# Binding a mixed apolar and charged surface on a DUF4325 protein

Apolar side chains favor burial, while charged ones resist it unless a partner replaces the water they lose. A site that intermingles the two asks a binder to satisfy both at once. The DUF4325 domain-containing protein from Methanosarcinales presents such a site, with leucines, isoleucines and valines lying among lysines, arginines and aspartates.

Target sequence: MKKCDTVDNEVVINIVEIIDDGICVTDGDGQKIYSVIENALSDGKKVIISFDGVIDLTSAFLNNAIGQLYGNFDEAYIRSKLSVINMDKNDRIILKMVVDRAKRFFDDPDHYIRVAKEVLGDDNGN

The starting binder has 85 residues and meets the target through three helices and a long loop between the first two.

Starting sequence: NSSSEETKREVSNLKDEILGLARRFLGDDDDEEDVFSSSSSSSEAGELLSVALDFLDNLERYPFRNPSLLRKIVRKAREFIEEHQ

In silico complex, binder last:
């Protein structure tokens, strides 16, 4: 049986190949990618996510695909195992904000809720 | 159709503003850093923009919702960044 083109402890995940679309905007698209990443990380593999061919994406997609990982894996594990390639600057900015929020949310979900409430009711109280 | 199209247009404009504010906050040269690094900025502007992105996702998914809250969040983020320049 012939091995895949992946290195022994490494896998490259091509978003467009999995979604079959360069426009990555739905929660369902995010969940498909999440499942593939989660399985590979659970197997102890390094994961490289390729954004080659991605035309458009949303923070919702990135949160569902990547942000949710912080609910199941430690920050250090993700940092050591997960990386991205072929991502333009604007999309990297969105991803960094999604990742930073996910770290804070899963570490202290009450803080995030408190900040949101402060914005909503800063003068009127809640 | 017109109410839904107005909302989508406003959401797109607010998305552009959020990205512009994020670039000012994070700077141009962050593409060299690993996105998953343990050292991340923790400031009120970053938290406000993060909340704005969450609300933006909600509006893009459910366009029948009113974007007025997103406008308020973005305005507060802009004011904070400008006061702490």
């Amino acid at each position: 049986m012939k091995k895949c083109d992946t290195v022994d402890n490494e896998v490259v995940i091509n978003i467009v190949e999995i979604i079959d679309d360069g426009i990555c905007v739905t929660d369902g698209d995010g969940q498909k990618i999440y499942s593939v990443i989660e399985n590979a990380l659970s197997d102890g593999k390094k994961v490289i996510i390729s954004f080659d061919g991605v035309i458009d994406l949303t923070s919702a997609f990135l949160n569902n695909a990547i942000g949710q990982l912080y609910g199941n894996f430690d920050e250090a594990y993700i940092r050591s195992k997960l990386s991205v390639i072929n991502m333009d600057k604007n999309d990297r900015i969105i991803l960094k904000m999604v990742v930073d929020r996910a770290k804070r949310f899963f570490d202290d979900p009450d803080h995030y809720i408190r900040v949101a409430k402060e914005v909503l009711g800063d003068d009127n109280g809640n | 159709n017109s109410s839904s199209e107005e909302t989508k247009r406003e959401v797109s404009n607010l998305k552009d503003e959020i990205l512009g504010l994020a670039r000012r906050f994070l700077g141009d040269d962050d593409d060299e850093e690993d996105v998953f690094s343990s050292s991340s900025s923790s400031s009120e502007a970053g938290e406000l923009l993060s909340v704005a992105l969450d609300f933006l996702d909600n509006l893009e998914r459910y366009p029948f919702r009113n974007p007025s809250l997103l406008r308020k969040i973005v305005r507060k983020a802009r004011e904070f960044i400008e006061e702490h320049q």

All structures and effects on binding described here come from computation, not from experiment. Each mutant is made from, and compared with, the best design so far, and mutations always refer to the binder.

## The loop and its neighboring helices

The first mutant combines S38->D, where the loop serine rests against target R79, with V51->Y, where the helix 2 valine contacts target Y112 and A116. Predicted binding is about unchanged, and the starting design stays. Y51 keeps the same partners. D38 forms a salt bridge with target R79 but also approaches target E75, so attraction and repulsion may cancel.

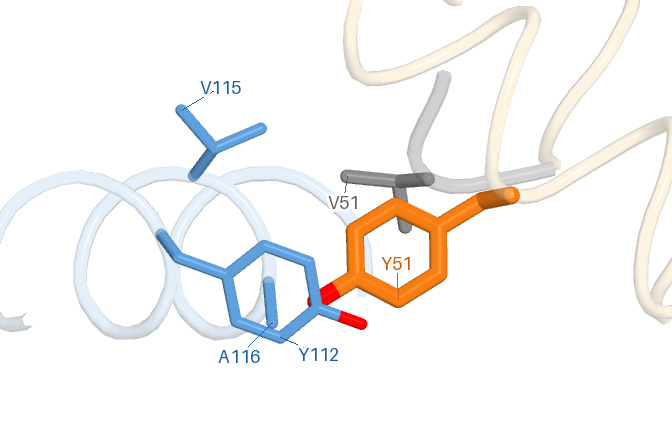
V51->Y beside target Y112, V115 and A116, with the old side chain gray, the new one orange and the target's residues blue. Dashes in these pictures mark polar contacts in a single prediction; some don't hold up in repeat predictions, and the text doesn't count them.

F36->D replaces a loop ring that nestles among target I66, L82, S83, V84 and V99, while K72->M alters a helix 3 lysine that only grazes target V119 and L120. The modelled interaction gets weaker, and no reliable pose emerges. The cost of putting a carboxylate in a largely apolar pocket is a likely cause.

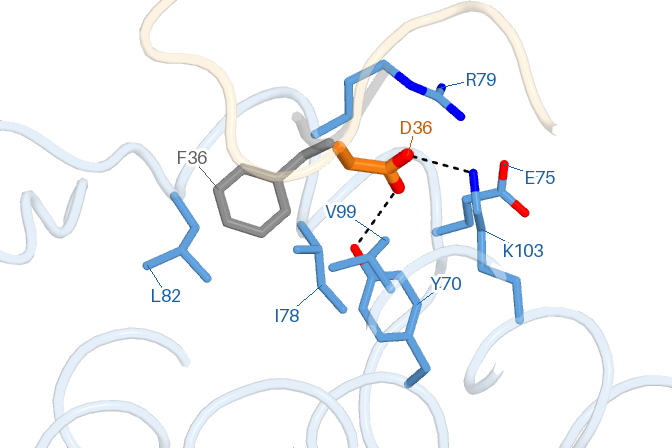
F36->D with target Y70, R79, L82 and V99.

D31->N removes a loop charge paired with target K89, at a residue whose backbone hydrogen-bonds to target R92. With it, F36->I trades the pocket's ring for a branched chain. Predicted binding is similar and neither is kept, but the pose is too uncertain to show that isoleucine fits.

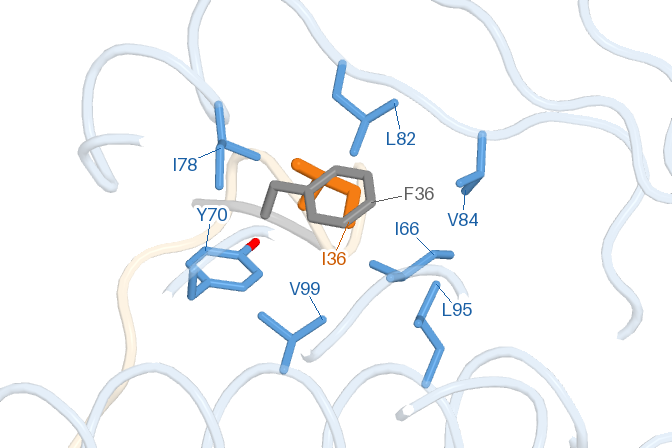
F36->I with target I66, L82, V84 and V99.

A22->L enlarges a helix 1 residue lying against target M97, and D31->E lengthens the acid paired with target K89. This mutant is predicted to bind more weakly. Crowding near the methionine is conceivable, but there is no dependable pose to check.

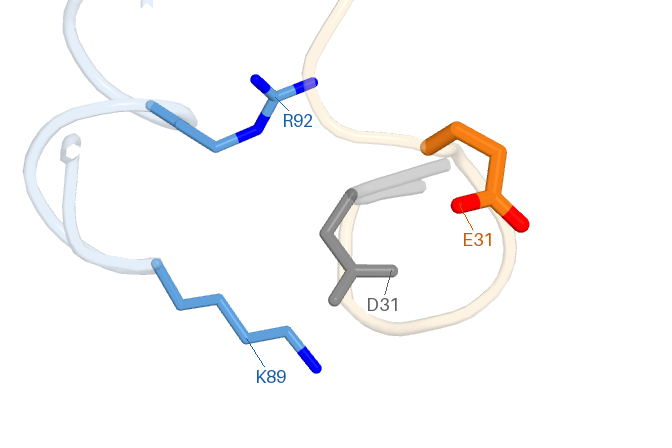
D31->E with target K89 and R92.

E33->D shortens a loop residue whose backbone hydrogen-bonds to target R92. The modelled interaction holds about level, and the mutation is dropped. D33 only brushes the arginine, which suggests that the original bond contributes little.

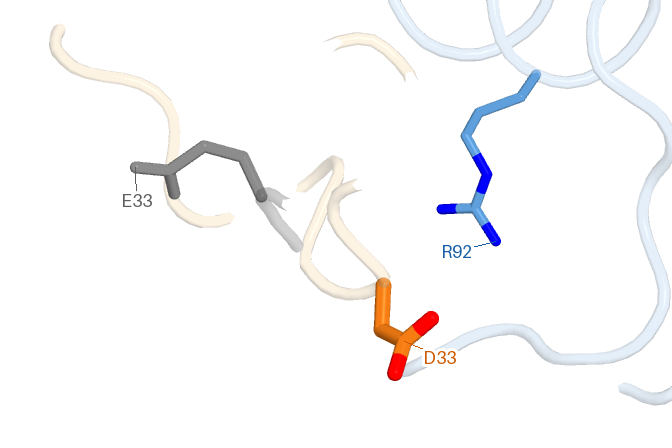
E33->D near target R92, with the old binder laid onto the new pose.

F36->Y adds a hydroxyl to the pocket's ring, V51->D puts an acid against target Y112 and A116, and D57->E extends a helix 2 residue that hydrogen-bonds to target S59 and the backbone of A60. Together they are predicted to bind more weakly. The pose is unresolved, and any of the three could be responsible.

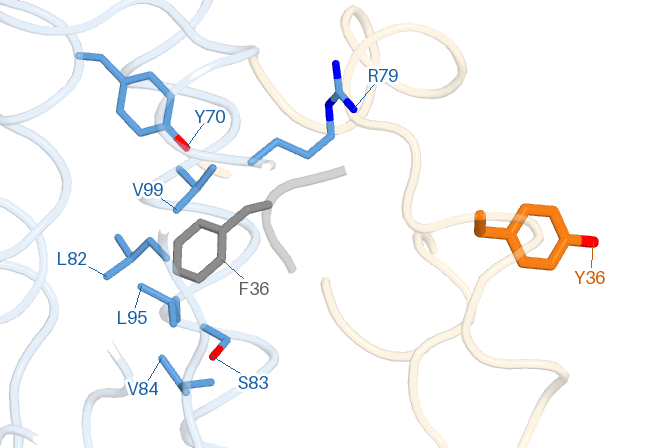
F36->Y with target Y70, L82, V84 and V99, the mutant laid onto the earlier design's pose.

F36->Y is also paired with S41->N, at a loop position without a steady target contact. The modelled interaction gets weaker, again without a trustworthy pose. Since both tyrosine mutants lose ground, the pocket may offer the hydroxyl no partner, though neither isolates it.

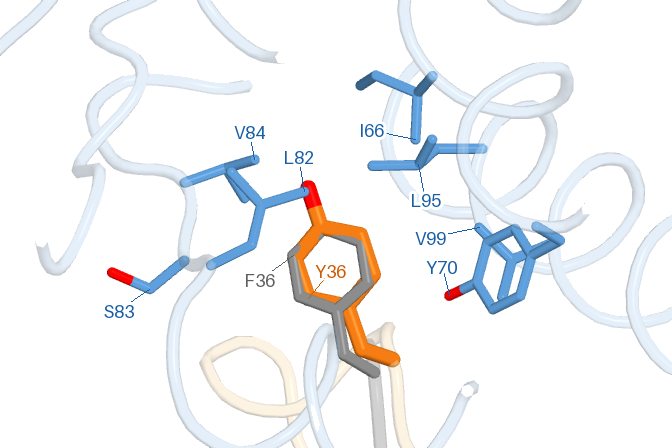
F36->Y with target I66, L82, V84 and V99.

D31->Q neutralizes the partner of target K89, S38->E places an acid by target R79, and L49->K puts a charge on helix 2 where leucine meets target M97. Predicted binding hardly moves, so the starting design remains. With the pose in doubt, contacts cannot explain why.

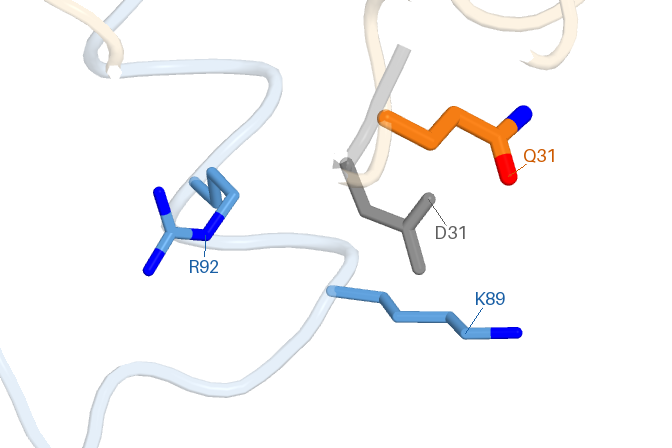
D31->Q with target K89 and R92.

## The first and third helices

On helix 1, L19->V shortens a residue touching target I94, and L26->Y replaces one that scarcely reaches target I93 and M97. The mutant is predicted to bind more tightly and becomes the best design so far. V19 contacts target N90 as well as I94, while Y26 lies against target K96 and hydrogen-bonds to D100. Tyrosine plausibly suits this spot because its ring can cover the lysine's hydrocarbon stem while its hydroxyl meets the acid, although the two mutations share the credit.

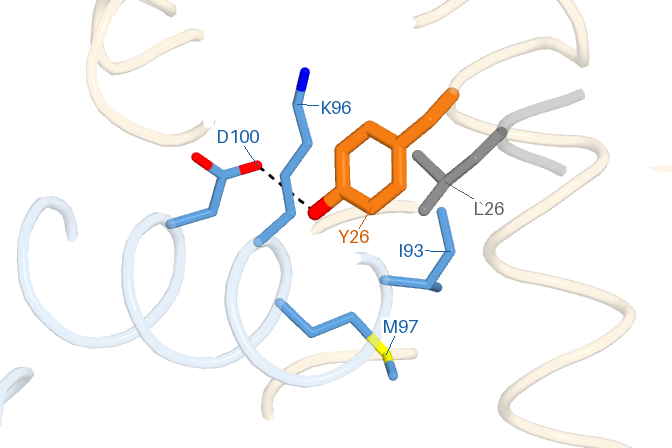
L26->Y with target I93, K96, M97 and D100.

L69->I rearranges a helix 3 side chain that leans on target L120. The modelled interaction is much the same, and leucine stays. I69 makes only glancing contact, so this position seems to matter little.

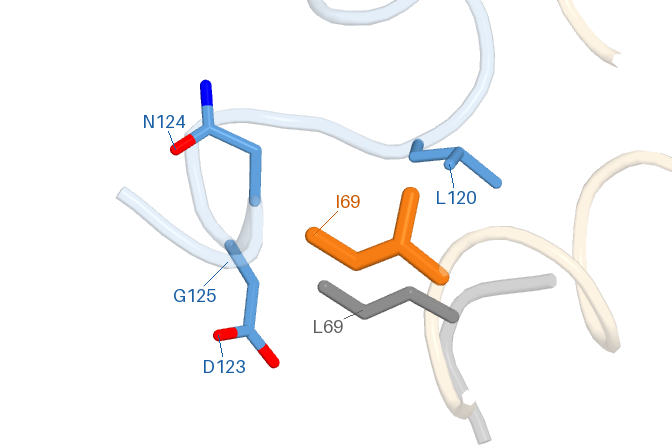
L69->I near target L120 and D123.

## The loop pocket and the face of helix 2

S37->A removes a loop hydroxyl next to target R79, and V51->I enlarges the residue against target Y112, V115 and A116. Predicted binding is essentially level, and neither is carried forward. A37 draws back from the arginine and I51 keeps the valine's partners, so the extra carbon apparently finds nothing new to cover.

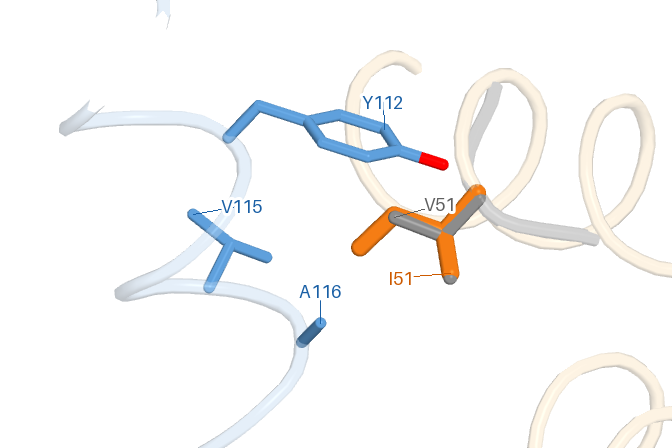
V51->I with target Y112, V115 and A116.

F36->W, made alone, enlarges the ring among target I66, L82, S83, V84 and V99. The modelled interaction gets stronger, and this is now the best design so far. W36 retains those neighbors, adds target R79 and L95, and hydrogen-bonds to the backbone of target L82, while its own backbone bonds to target K103. The indole probably fills the pocket better, and its NH finds a partner that tyrosine's differently placed hydroxyl may miss.

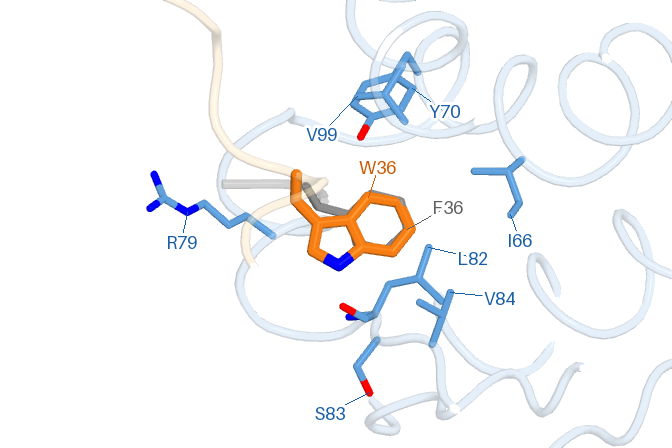
F36->W with target I66, R79, L82, V84 and V99.

E33->L changes a loop acid that now has no steady contact, and D54->L removes a helix 2 salt bridge with target R101. The pair is predicted to bind more tightly, and both are kept. L33 lies against target I93 and K96, with a backbone hydrogen bond to R92, and L54 meets target R101 and Y112. Covering apolar surface, including the stems of basic residues, may be worth more here than the lost ion pair.

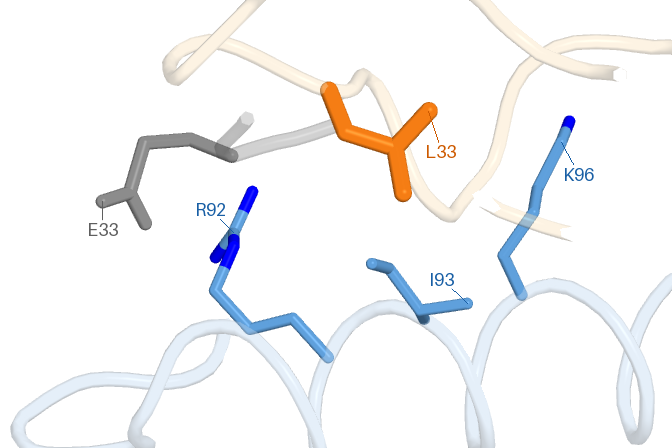
E33->L with target R92, I93 and K96, the old binder laid onto the new pose.

Along helix 2, E47->P gives up a hydrogen bond to target H111, L48->V shortens a contact with target V119, and E60->I replaces an acid resting on target T58. The modelled interaction gets stronger, making this the best design so far. P47 sits against target V115, V48 still meets V119, and I60 is almost clear of T58. Elsewhere, binder K15 gains a salt bridge with target D56. Proline is often tolerated near the start of a helix, and the binder may seat differently, but no single mutation can be credited.

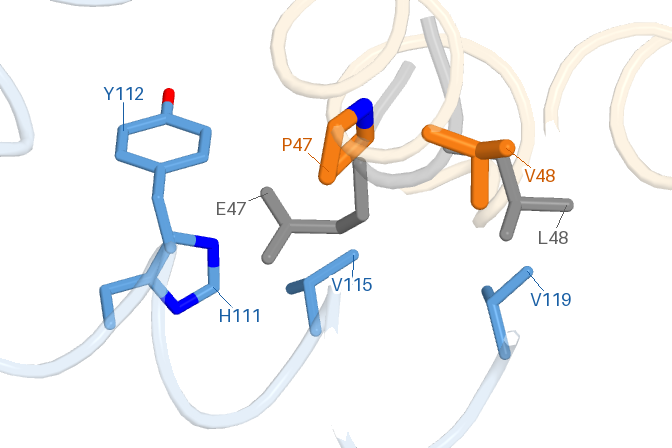
E47->P and L48->V with target H111, Y112, V115 and V119.

## Contacts across the helical bundle

R23->N shortens a helix 1 arginine that touches target K89 and I93 and hydrogen-bonds to N90. It comes with V51->I, against target Y112, V115 and A116. This mutant is predicted to bind more weakly. N23 keeps only target I93, while I51 retains its partners. Because isoleucine appeared in a neutral mutant earlier, the arginine's lost reach is the likelier cause.

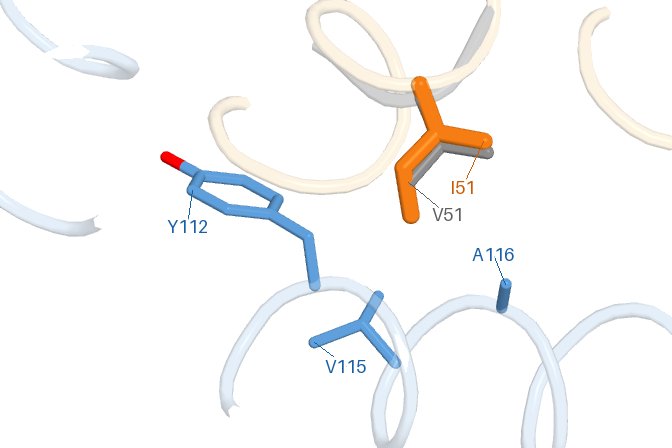
V51->I with target Y112, V115 and A116.

D28->V alters a loop residue at the fringe of target K89, and K72->A truncates a lysine that now contacts target L120, bonds to its backbone and pairs with D123. Predicted binding stays about the same, and neither is adopted. V28 has no steady contact and A72 loses the polar links, which may be too exposed to water to count for much.

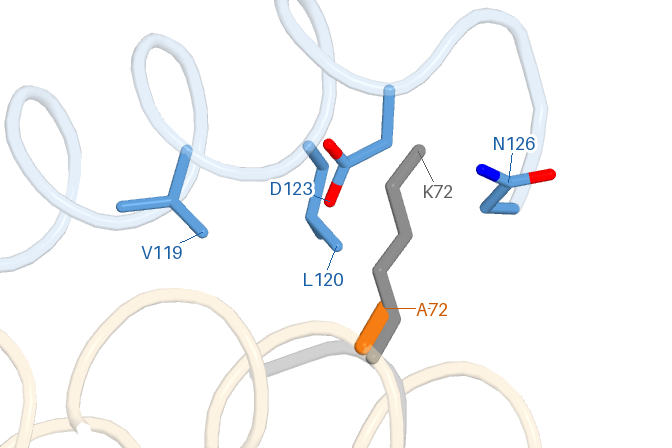
K72->A near target V119, L120 and D123.

V35->I enlarges a loop residue on target L95, while V51->F puts a ring against target Y112, V115 and A116. The modelled interaction gets weaker. I35 adds target R92, and F51 leaves target Y112 for V119 and L120, but binder K15, W36 and P47 each lose a contact. The added bulk may unsettle the fit, though size alone is a poor explanation, since the earlier Y51 mutant was neutral.

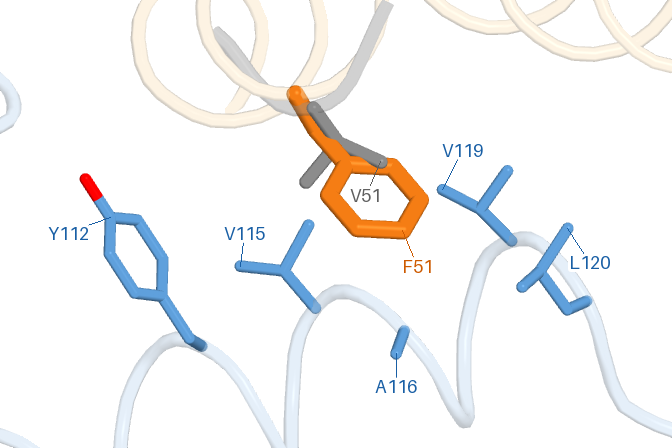
V51->F with target Y112, V115, A116, V119 and L120.

S12->A changes a helix 1 residue with no steady contact, and L53->R replaces a helix 2 leucine set against target S59 and M97. The mutant is predicted to bind far more weakly. A12 remains unengaged, while R53 hydrogen-bonds to target S59 but lies close to target R101. The pose shifts, and binder K15, V19 and P47 lose contacts. Repulsion between the arginines, with the cost of burying charge, is the probable reason.

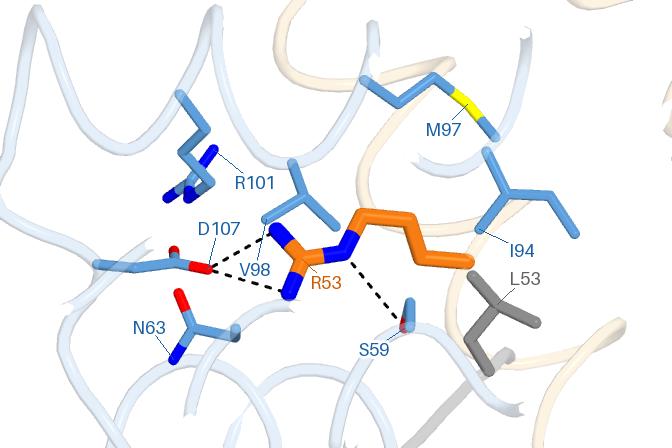
L53->R with target S59, I94, M97, V98 and R101.

## The whole interface

The best design overall carries L19->V, L26->Y, E33->L, F36->W, E47->P, L48->V, D54->L and E60->I. It is predicted to bind far more tightly than the starting design, with a confidently modelled interface.

Final sequence: NSSSEETKREVSNLKDEIVGLARRFYGDDDDELDVWSSSSSSSEAGPVLSVALLFLDNLIRYPFRNPSLLRKIVRKAREFIEEHQ

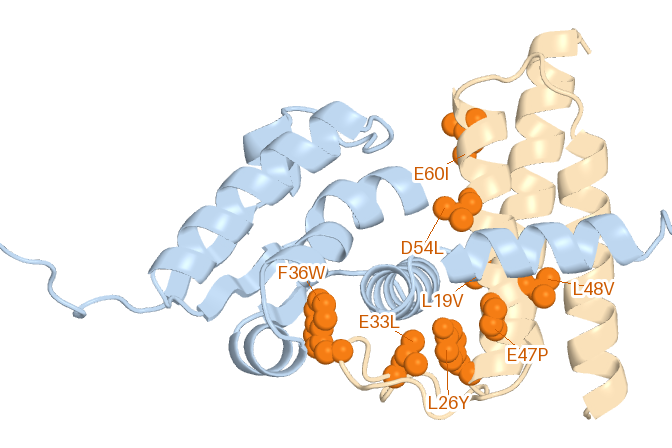
The final complex, with the target pale blue, the binder pale orange and side chains that differ from the start as orange spheres.

The predictions favor tryptophan at binder position 36, filling the pocket around target I66, L82, V84 and V99 and bonding to its backbone. This is the only gain traced to a single mutation. They also favor tyrosine at 26 beside target K96 and D100, leucines at 33 and 54 against the stems of target K96 and R101, and compact apolar residues at 47, 48 and 51 along target V115 to V119, although this evidence comes from combined mutations. Arginine at 23 and leucine at 53 appear worth preserving, whereas the salt bridge from 72 seems dispensable. The predictions argue against aspartate or tyrosine at 36, give no reason to enlarge 51, and warn most strongly against a positive charge at 53, next to target R101.